User: The target is a pentapeptide repeat-containing protein from Paenibacillus.

Target sequence: MLQDKEITVNELLGYIRSGQKNFCRIEVLDIGEVKGEVCDDIVFKECGMAVDFSGSSFRNAKFIDCNIKTCSFKNTDLTNAEFIGNGVCSVEFYNAQIEGILFQNNYWHGFELTQEDIMRMVREEFYVE

Starting minibinder sequence: RRRYRRRRKRPYTERELELMKRSAIFFMRLKPGNKALQEFAKYLLSTGNYDDDDDDDDDDDLR

This is the structural model for those sequences.
Amino acid sequence: MLQDKEITVNELLGYIRSGQKNFCRIEVLDIGEVKGEVCDDIVFKECGMAVDFSGSSFRNAKFIDCNIKTCSFKNTDLTNAEFIGNGVCSVEFYNAQIEGILFQNNYWHGFELTQEDIMRMVREEFYVE
Amino acid sequence: RRRYRRRRKRPYTERELELMKRSAIFFMRLKPGNKALQEFAKYLLSTGNYDDDDDDDDDDDLR
């Protein structure tokens, strides 16, 4: 278990590729991309990040009590993923696969988003002209 | 599960600011009957203070 650290996105990518699954109280300090990666079964608990995960796989992954403001999950596989207790301000979910997703207690600026909301968010891109 | 981790503040990029603006517009469209959300989204758009998420509320359990 990796815990109580401030890391870069490149370090995060290295941990993911080395098979690290459990991240607790990790702050990812910079902005970057972790695209097209296999992040299945990963657990982020009490973490903070602003990472572009577009096209990555997060099957059975858990995001618990995280601040993921401005992350992107566009075109990801979120099958059976869990998002519980997160700040999801400006998080993109367009075209994510959400079969079996558990989406509880996630907030946009103090407004709780529901399972119905995530079902709509995967169909609509923020950058609508 | 009432509180999420507060992210360390840093300057937002132009892309992040645009995403935050579009997110506010998106949720105004998604939830037209939620008056509190409408007023808060209008506040965000008029002020540009997209980092208004109660950042001064320190939670010792997060450290």
């Amino acid at each position: 278990m990796l815990q109580d650290k401030e890391i870069t996105v490149n370090e995060l990518l290295g941990y993911i590729r080395s098979g690290q699954k459990n991240f607790c109280r990790i702050e990812v300090l910079d902005i970057g991309e972790v695209k097209g990666e296999v992040c299945d079964d990963i657990v982020f608990k009490e973490c903070g990040m602003a990472v572009d995960f577009s096209g990555s796989s997060f099957r059975n992954a858990k995001f618990i009590d995280c601040n993921i403001k401005t992350c992107s999950f566009k075109n990801t596989d979120l099958t059976n993923a869990e998002f519980i207790g997160n700040g999801v301000c400006s998080v993109e979910f367009y075209n994510a696969q959400i079969e079996g997703i558990l989406f509880q207690n996630n907030y946009w600026h103090g407004f709780e988003l529901t399972q119905e909301d995530i079902m709509r968010m995967v169909r609509e891109e923020f950058y609508v002209e | 599960r009432r509180r999420y981790r507060r992210r360390r503040k840093r300057p937002y990029t132009e892309r992040e600011l645009e995403l935050m603006k579009r997110s506010a517009i998106f949720f105004m469209r998604l939830k037209p009957g939620n008056k509190a959300l409408q007023e808060f989204a209008k506040y965000l758009l008029s002020t540009g203070n997209y980092d208004d998420d109660d950042d001064d509320d320190d939670d010792d359990d997060l450290r």

All structures and outcomes here are computed predictions, with nothing measured in a lab.

Are the binder mutations Arg15Lys and Met20His likely to harm binding?

Advisor: No, they are predicted to be neutral, so the starting design remains the incumbent, the best so far. Position 15 loses its salt bridge to target Glu92, while His20 trades packing on target Thr70 for a hydrogen bond to Ser90, perhaps compensating.

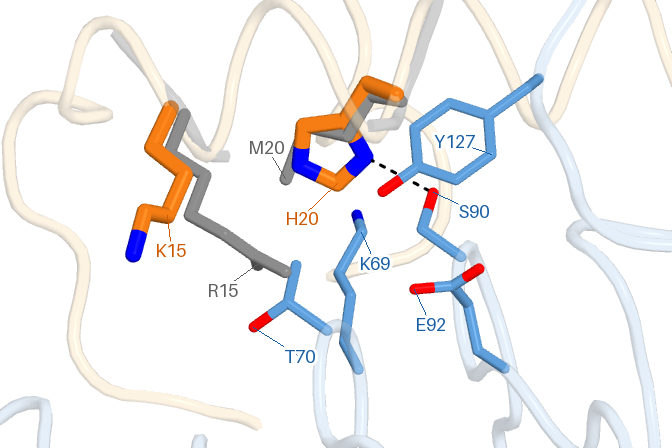
Met20His and Arg15Lys near target Lys69, Thr70, Ser90 and Glu92, with old side chains gray, new ones orange and target residues blue. Here and below, any dashes link polar atoms that lie close in one sampled model; only those that persist from model to model count as bonds in the text.

User: After Arg15Tyr and Leu19Arg, how well does it bind?

Advisor: About as well as before, by prediction, so neither is kept. Tyr15 gives up the salt bridge to target Glu92, but Arg19 takes it over and hydrogen-bonds to the target backbone at Cys71 and Ser90.

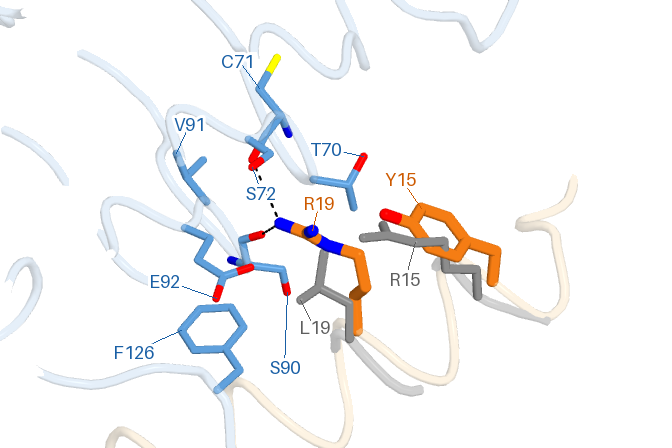
Leu19Arg and Arg15Tyr near target Cys71, Ser90 and Glu92.

User: With Phe26Trp and Leu37Phe, is binding stronger or weaker?

Advisor: Weaker in the prediction, so the incumbent stays. Both larger side chains keep their partners, and Trp26 adds contact with target Arg120 and a hydrogen bond to Glu124. These contacts do not explain the decline.

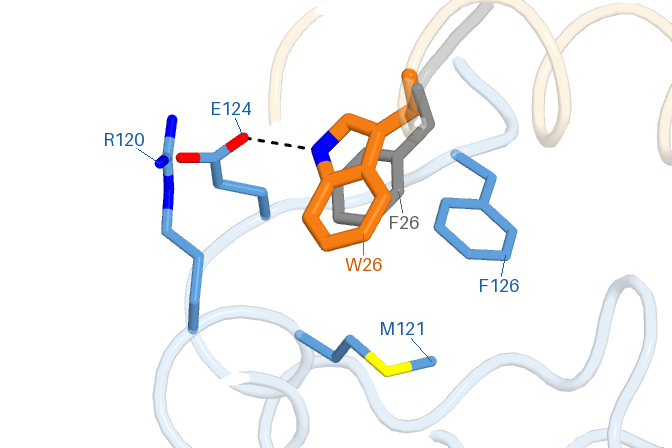
Phe26Trp near target Arg120, Met121, Glu124 and Phe126.

User: Are Arg5Ile and Glu16Leu likely to be harmful?

Advisor: No, they are predicted to help, and both enter the incumbent. In the binder's opening loop, Ile5 loses a salt bridge to target Glu27 but lies against Glu46, Cys47, Cys66 and Asn67. In the first helix, Leu16 exchanges a hydrogen bond to target Thr70 for contact with Ile31. Burying nonpolar surface may help, though neither mutation is tested alone.

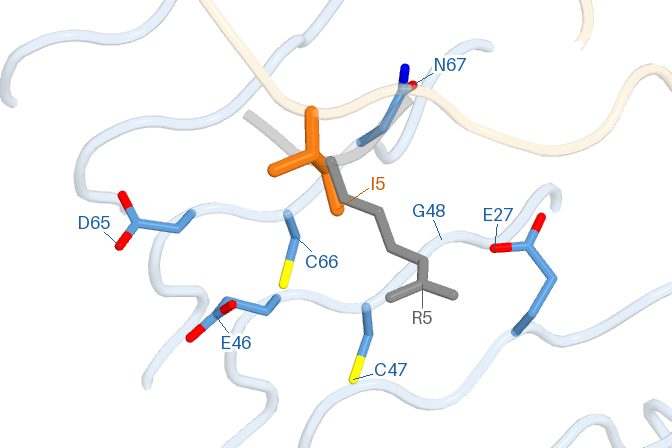
Arg5Ile near target Glu27, Glu46, Cys47, Cys66 and Asn67.

User: How well does it bind after Arg7Met and Leu19Ile?

Advisor: It is expected to bind better, and both are carried forward. Loop residue Met7 replaces arginine's hydrogen bonds to the target backbone with packing against Gly48 and Met49, which may suit its flexible, uncharged chain. Ile19 leaves target Thr70, Ser90 and Glu92 and rests on the aromatic pair Phe126 and Tyr127. Either could supply the gain.

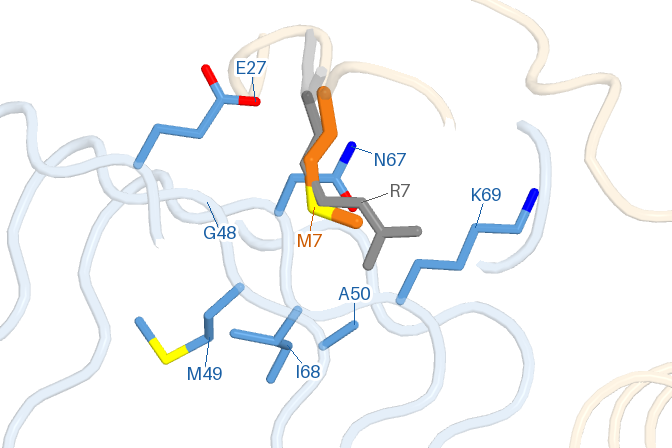
Arg7Met near target Gly48, Met49, Asn67 and Lys69.

User: Stronger or weaker with Tyr4Ile and Asn34Met?

Advisor: Far weaker, by prediction, and both are dropped. The incumbent's Tyr4 covers target Asn67, Asn86, Gly87 and Tyr107, whereas its Asn34 only grazes target Phe111. Losing the broad ring is a plausible cause, but the variant cannot be placed reliably, so its contacts are unknown.

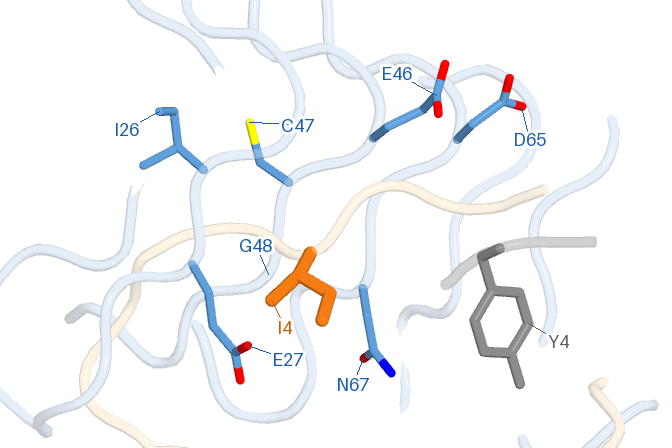
Tyr4Ile, with the variant laid onto the earlier design's pose, near target Glu46, Asp65 and Asn67.

User: Are Ile5Pro and Arg8Lys likely to hurt?

Advisor: No, the modelled effect is neutral, and the incumbent stands. Pro5 keeps the backbone hydrogen bond to target Asn67. Lys8 loses the salt bridge to target Glu27 but preserves a backbone bond to it and the bridge to Glu6.

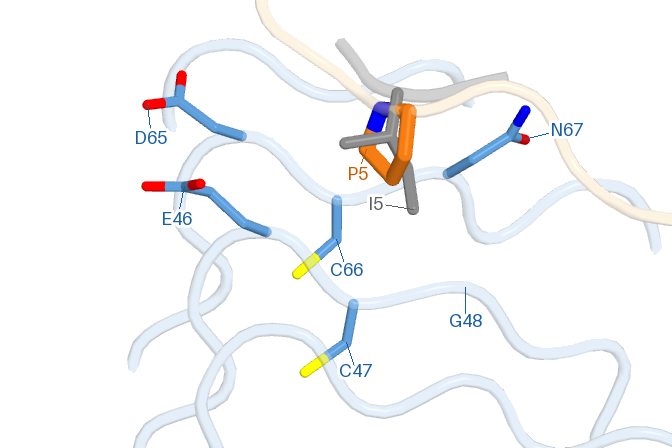
Ile5Pro near target Glu46, Cys66 and Asn67.

User: After Arg15Lys and Asp58Val, how well does it bind?

Advisor: Predicted binding is about the same, so neither is adopted. In the incumbent, Arg15 touches target Tyr127 and pairs with Glu129, and lysine, also positive, does both. Position 58 in the binder's tail has no lasting target contact either way.

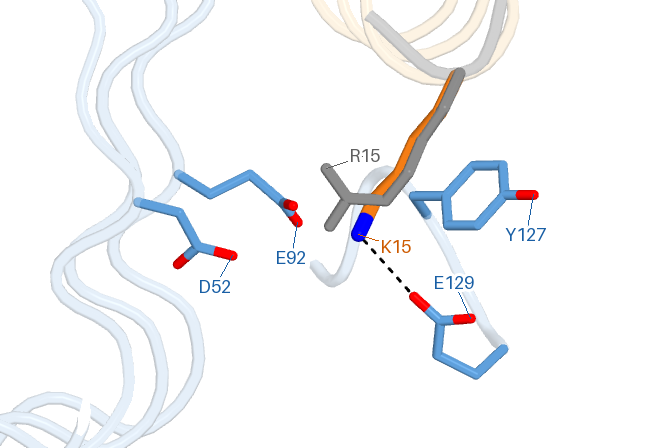
Arg15Lys near target Tyr127 and Glu129.

User: Which word fits Arg1Lys with Phe40Leu, stronger or weaker?

Advisor: Neither, as computed binding is about equal, and the incumbent stays. Leu40 in the second helix reaches target His109 and Phe111 as phenylalanine does, suggesting that a ring is optional. Position 1 loses only a glancing contact with target Tyr107.

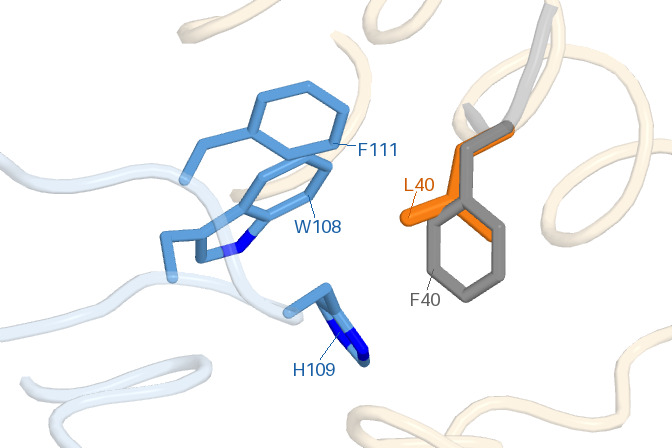
Phe40Leu near target Trp108, His109 and Phe111.

User: Is Phe40Trp with Leu44Asn likely to be harmful?

Advisor: No, it is predicted to be neutral and is not kept. Trp40 adds contact with target Trp108, while the polar Asn44 lets go of that ring and scarcely reaches His109. The gain and loss may cancel.

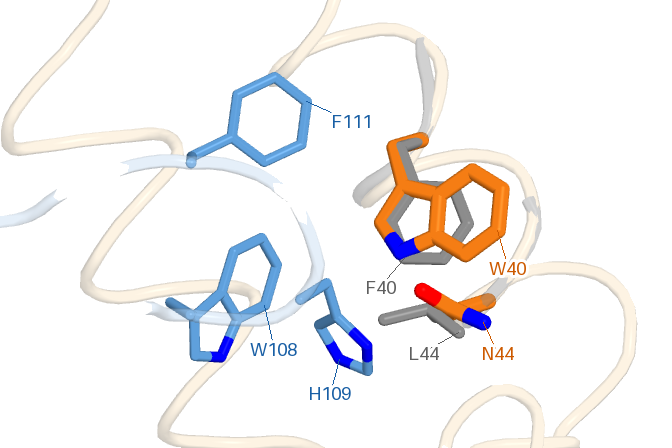
Phe40Trp and Leu44Asn near target Trp108, His109 and Phe111.

User: How well does it bind after Arg2Glu and Arg29Phe?

Advisor: Less well, by prediction, so both are rejected. Arg29 in the first helix forms a salt bridge with target Glu124, whereas Phe29 finds no stable partner. Binder position 2 has none before or after, making the lost charge pair the likelier cause.

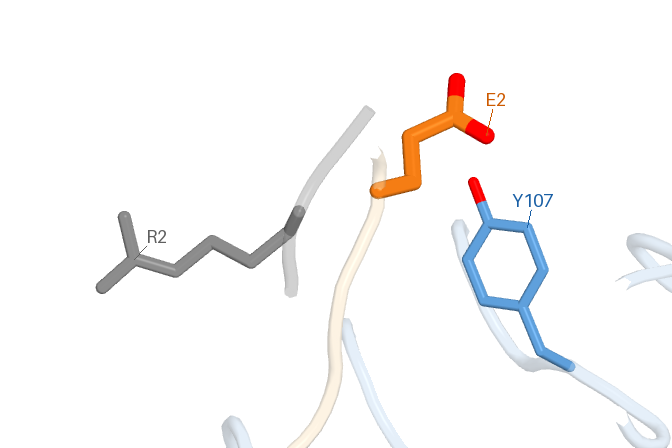
Arg2Glu, with the old binder laid onto the new pose, near target Tyr107.

User: Do Leu16Glu and Met20His make binding stronger or weaker?

Advisor: Much weaker in the prediction, and the incumbent holds. Leu16 rests on target Ile31, which the charged Glu16 hardly reaches, and binder Arg10 loses its bonds to target Glu27 and Val28. His20 hydrogen-bonds to target Ser90, as in the neutral first trial, so suspicion falls mainly on Glu16.

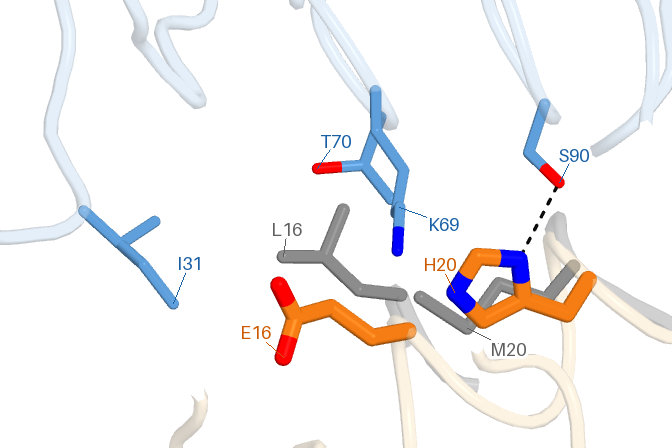
Met20His and Leu16Glu near target Ile31, Lys69, Thr70 and Ser90.

User: Are Met7Ser and Ala41Met likely to harm binding?

Advisor: Yes, the predicted harm is large, and neither is kept. Ser7 loses methionine's packing on target Gly48 and Met49 and only brushes Asn67, so it may be too short. Met41 gains packing on target Trp108 and Phe111, but its bulk could also contribute to the decline.

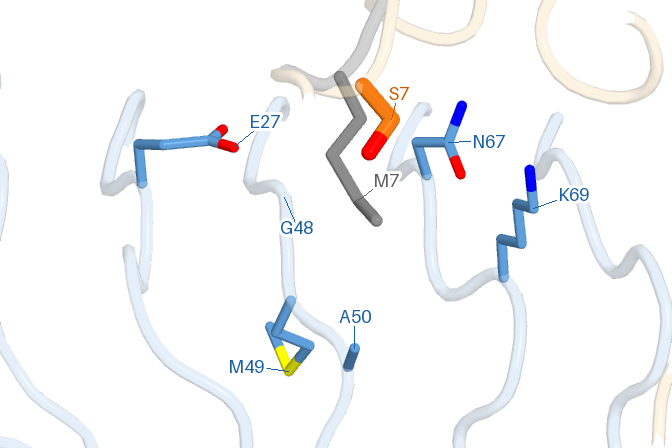
Met7Ser near target Gly48, Met49 and Asn67.

User: After Arg10Tyr and Leu37Ile, how well does it bind?

Advisor: It is expected to bind far less well, so the incumbent stays. Tyr10 still lies on target Leu29 and Ile31 but lacks arginine's salt bridge to Glu27 and hydrogen bonds to the Val28 and Leu29 backbone. Ile37 loses target Trp108, and binder Tyr4 sheds contacts too. Any of these losses could matter.

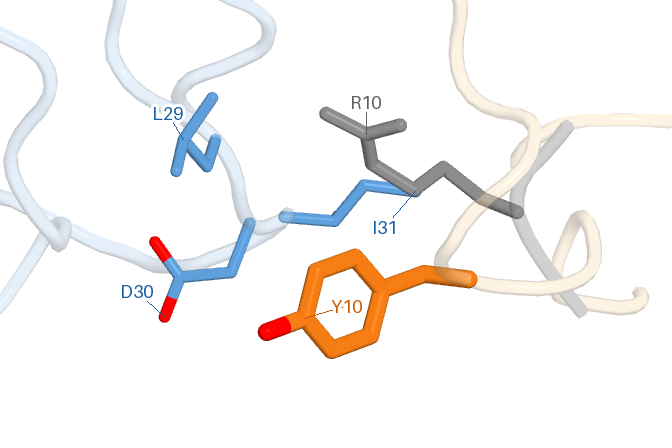
Arg10Tyr, with the old binder laid onto the new pose, near target Leu29, Asp30 and Ile31.

User: Stronger or weaker with Arg8Lys and Phe40Tyr?

Advisor: Stronger, by prediction, and this becomes the incumbent. Lys8 keeps the salt bridge to target Glu6 but not to Glu27, and Tyr40 stays on target His109 and Phe111. These contacts explain little, although binder Asp54 gains bonds to target Asn67 and Lys69. The earlier neutral pair containing Arg8Lys points toward Tyr40 without isolating it.

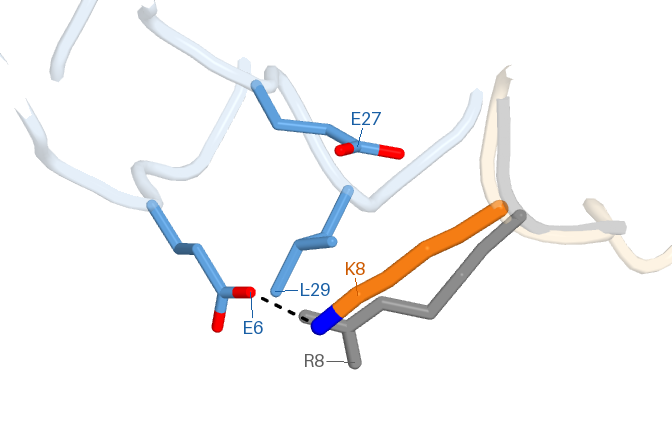
Arg8Lys near target Glu6, Glu27 and Leu29.

User: Are Arg2Pro and Phe27Val likely to be harmful?

Advisor: No, they are predicted to be beneficial, and both join the incumbent. Val27 in the first helix keeps target Trp108 but loses Leu113 and Met121, while binder Tyr40 now reaches Trp108. Position 2 still has no settled contact. Valine may let the helices reseat, or proline may stiffen the loop, but the cause is unclear.

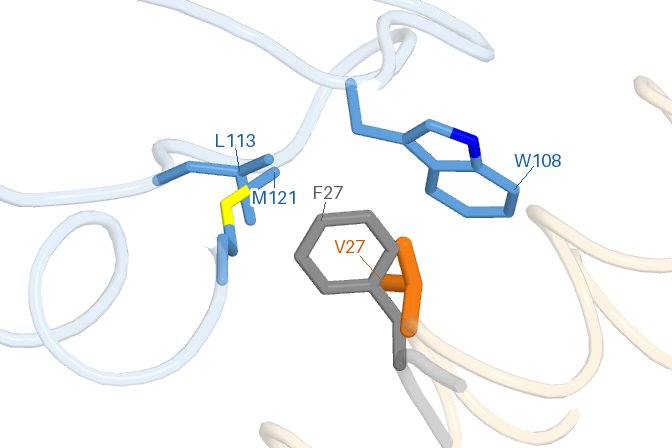
Phe27Val near target Trp108, Leu113 and Met121.

User: How well does it bind after Lys8Tyr and Ile19Val?

Advisor: Predicted binding is far worse, so both are discarded. Tyr8 still touches target Glu27 but loses the backbone bond to it and the salt bridge to Glu6. Val19 retains target Phe126 and Tyr127, which suggests that position 8 matters more here.

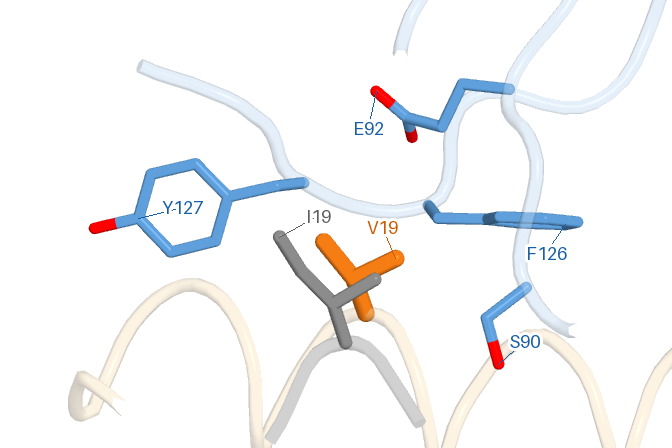
Ile19Val near target Phe126 and Tyr127.

User: Is binding stronger or weaker with Ile5Pro and Met7Arg?

Advisor: Weaker, as modelled, and the incumbent remains. Arg7 trades packing on target Gly48 and Met49 for hydrogen bonds to the Met49 and Lys69 backbone. Proline's earlier tolerance suggests that arginine is responsible, though this time Pro5 loses the backbone bond to target Asn67.

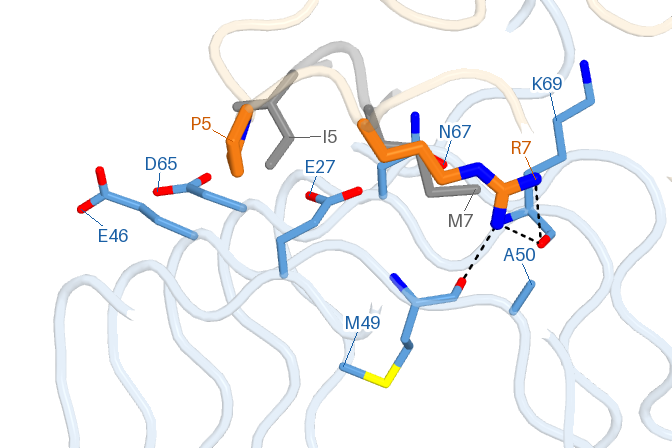
Met7Arg and Ile5Pro near target Glu46, Met49, Asn67 and Lys69.

User: Which design is best overall, and what does this target want?

Advisor: The best carries Arg2Pro, Arg5Ile, Arg7Met, Arg8Lys, Glu16Leu, Leu19Ile, Phe27Val and Phe40Tyr. It is predicted to bind far better than the start, with a confidently modelled interface.

Final sequence: RPRYIRMKKRPYTERLLEIMKRSAIFVMRLKPGNKALQEYAKYLLSTGNYDDDDDDDDDDDLR

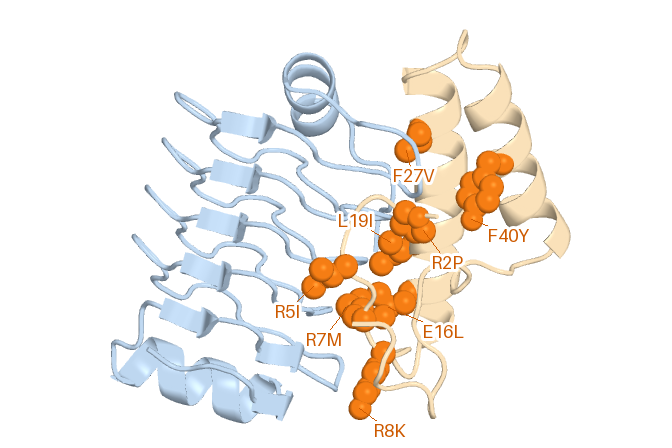
The final complex, with the target pale blue, the binder pale orange and side chains that differ from the start as orange spheres.

Because the mutations come in pairs, preferences at single positions are inferences. In the binder's opening loop, the predictions favor an aromatic ring at 4 against target Asn86, Gly87 and Tyr107, and nonpolar side chains at 5 and 7 along target Glu46 to Met49 and Asn67. They favor positive charges at 8 and 10, facing target Glu6 and Glu27.

In the helices, they favor leucine at 16 against target Ile31, isoleucine at 19 against target Phe126 and Tyr127, and arginine at 29 beside target Glu124. The target's aromatic patch of Trp108, His109 and Phe111 suits binder Val27, Leu37 and Tyr40, with position 40 accepting several bulky side chains. Binder position 15 also appears tolerant.

The predictions argue against removing the charges at 8, 10 or 29, placing serine or arginine at 7 or glutamate at 16, losing the ring at 4, and enlarging 26 and 37 together. Extra contacts alone do not ensure better predicted binding.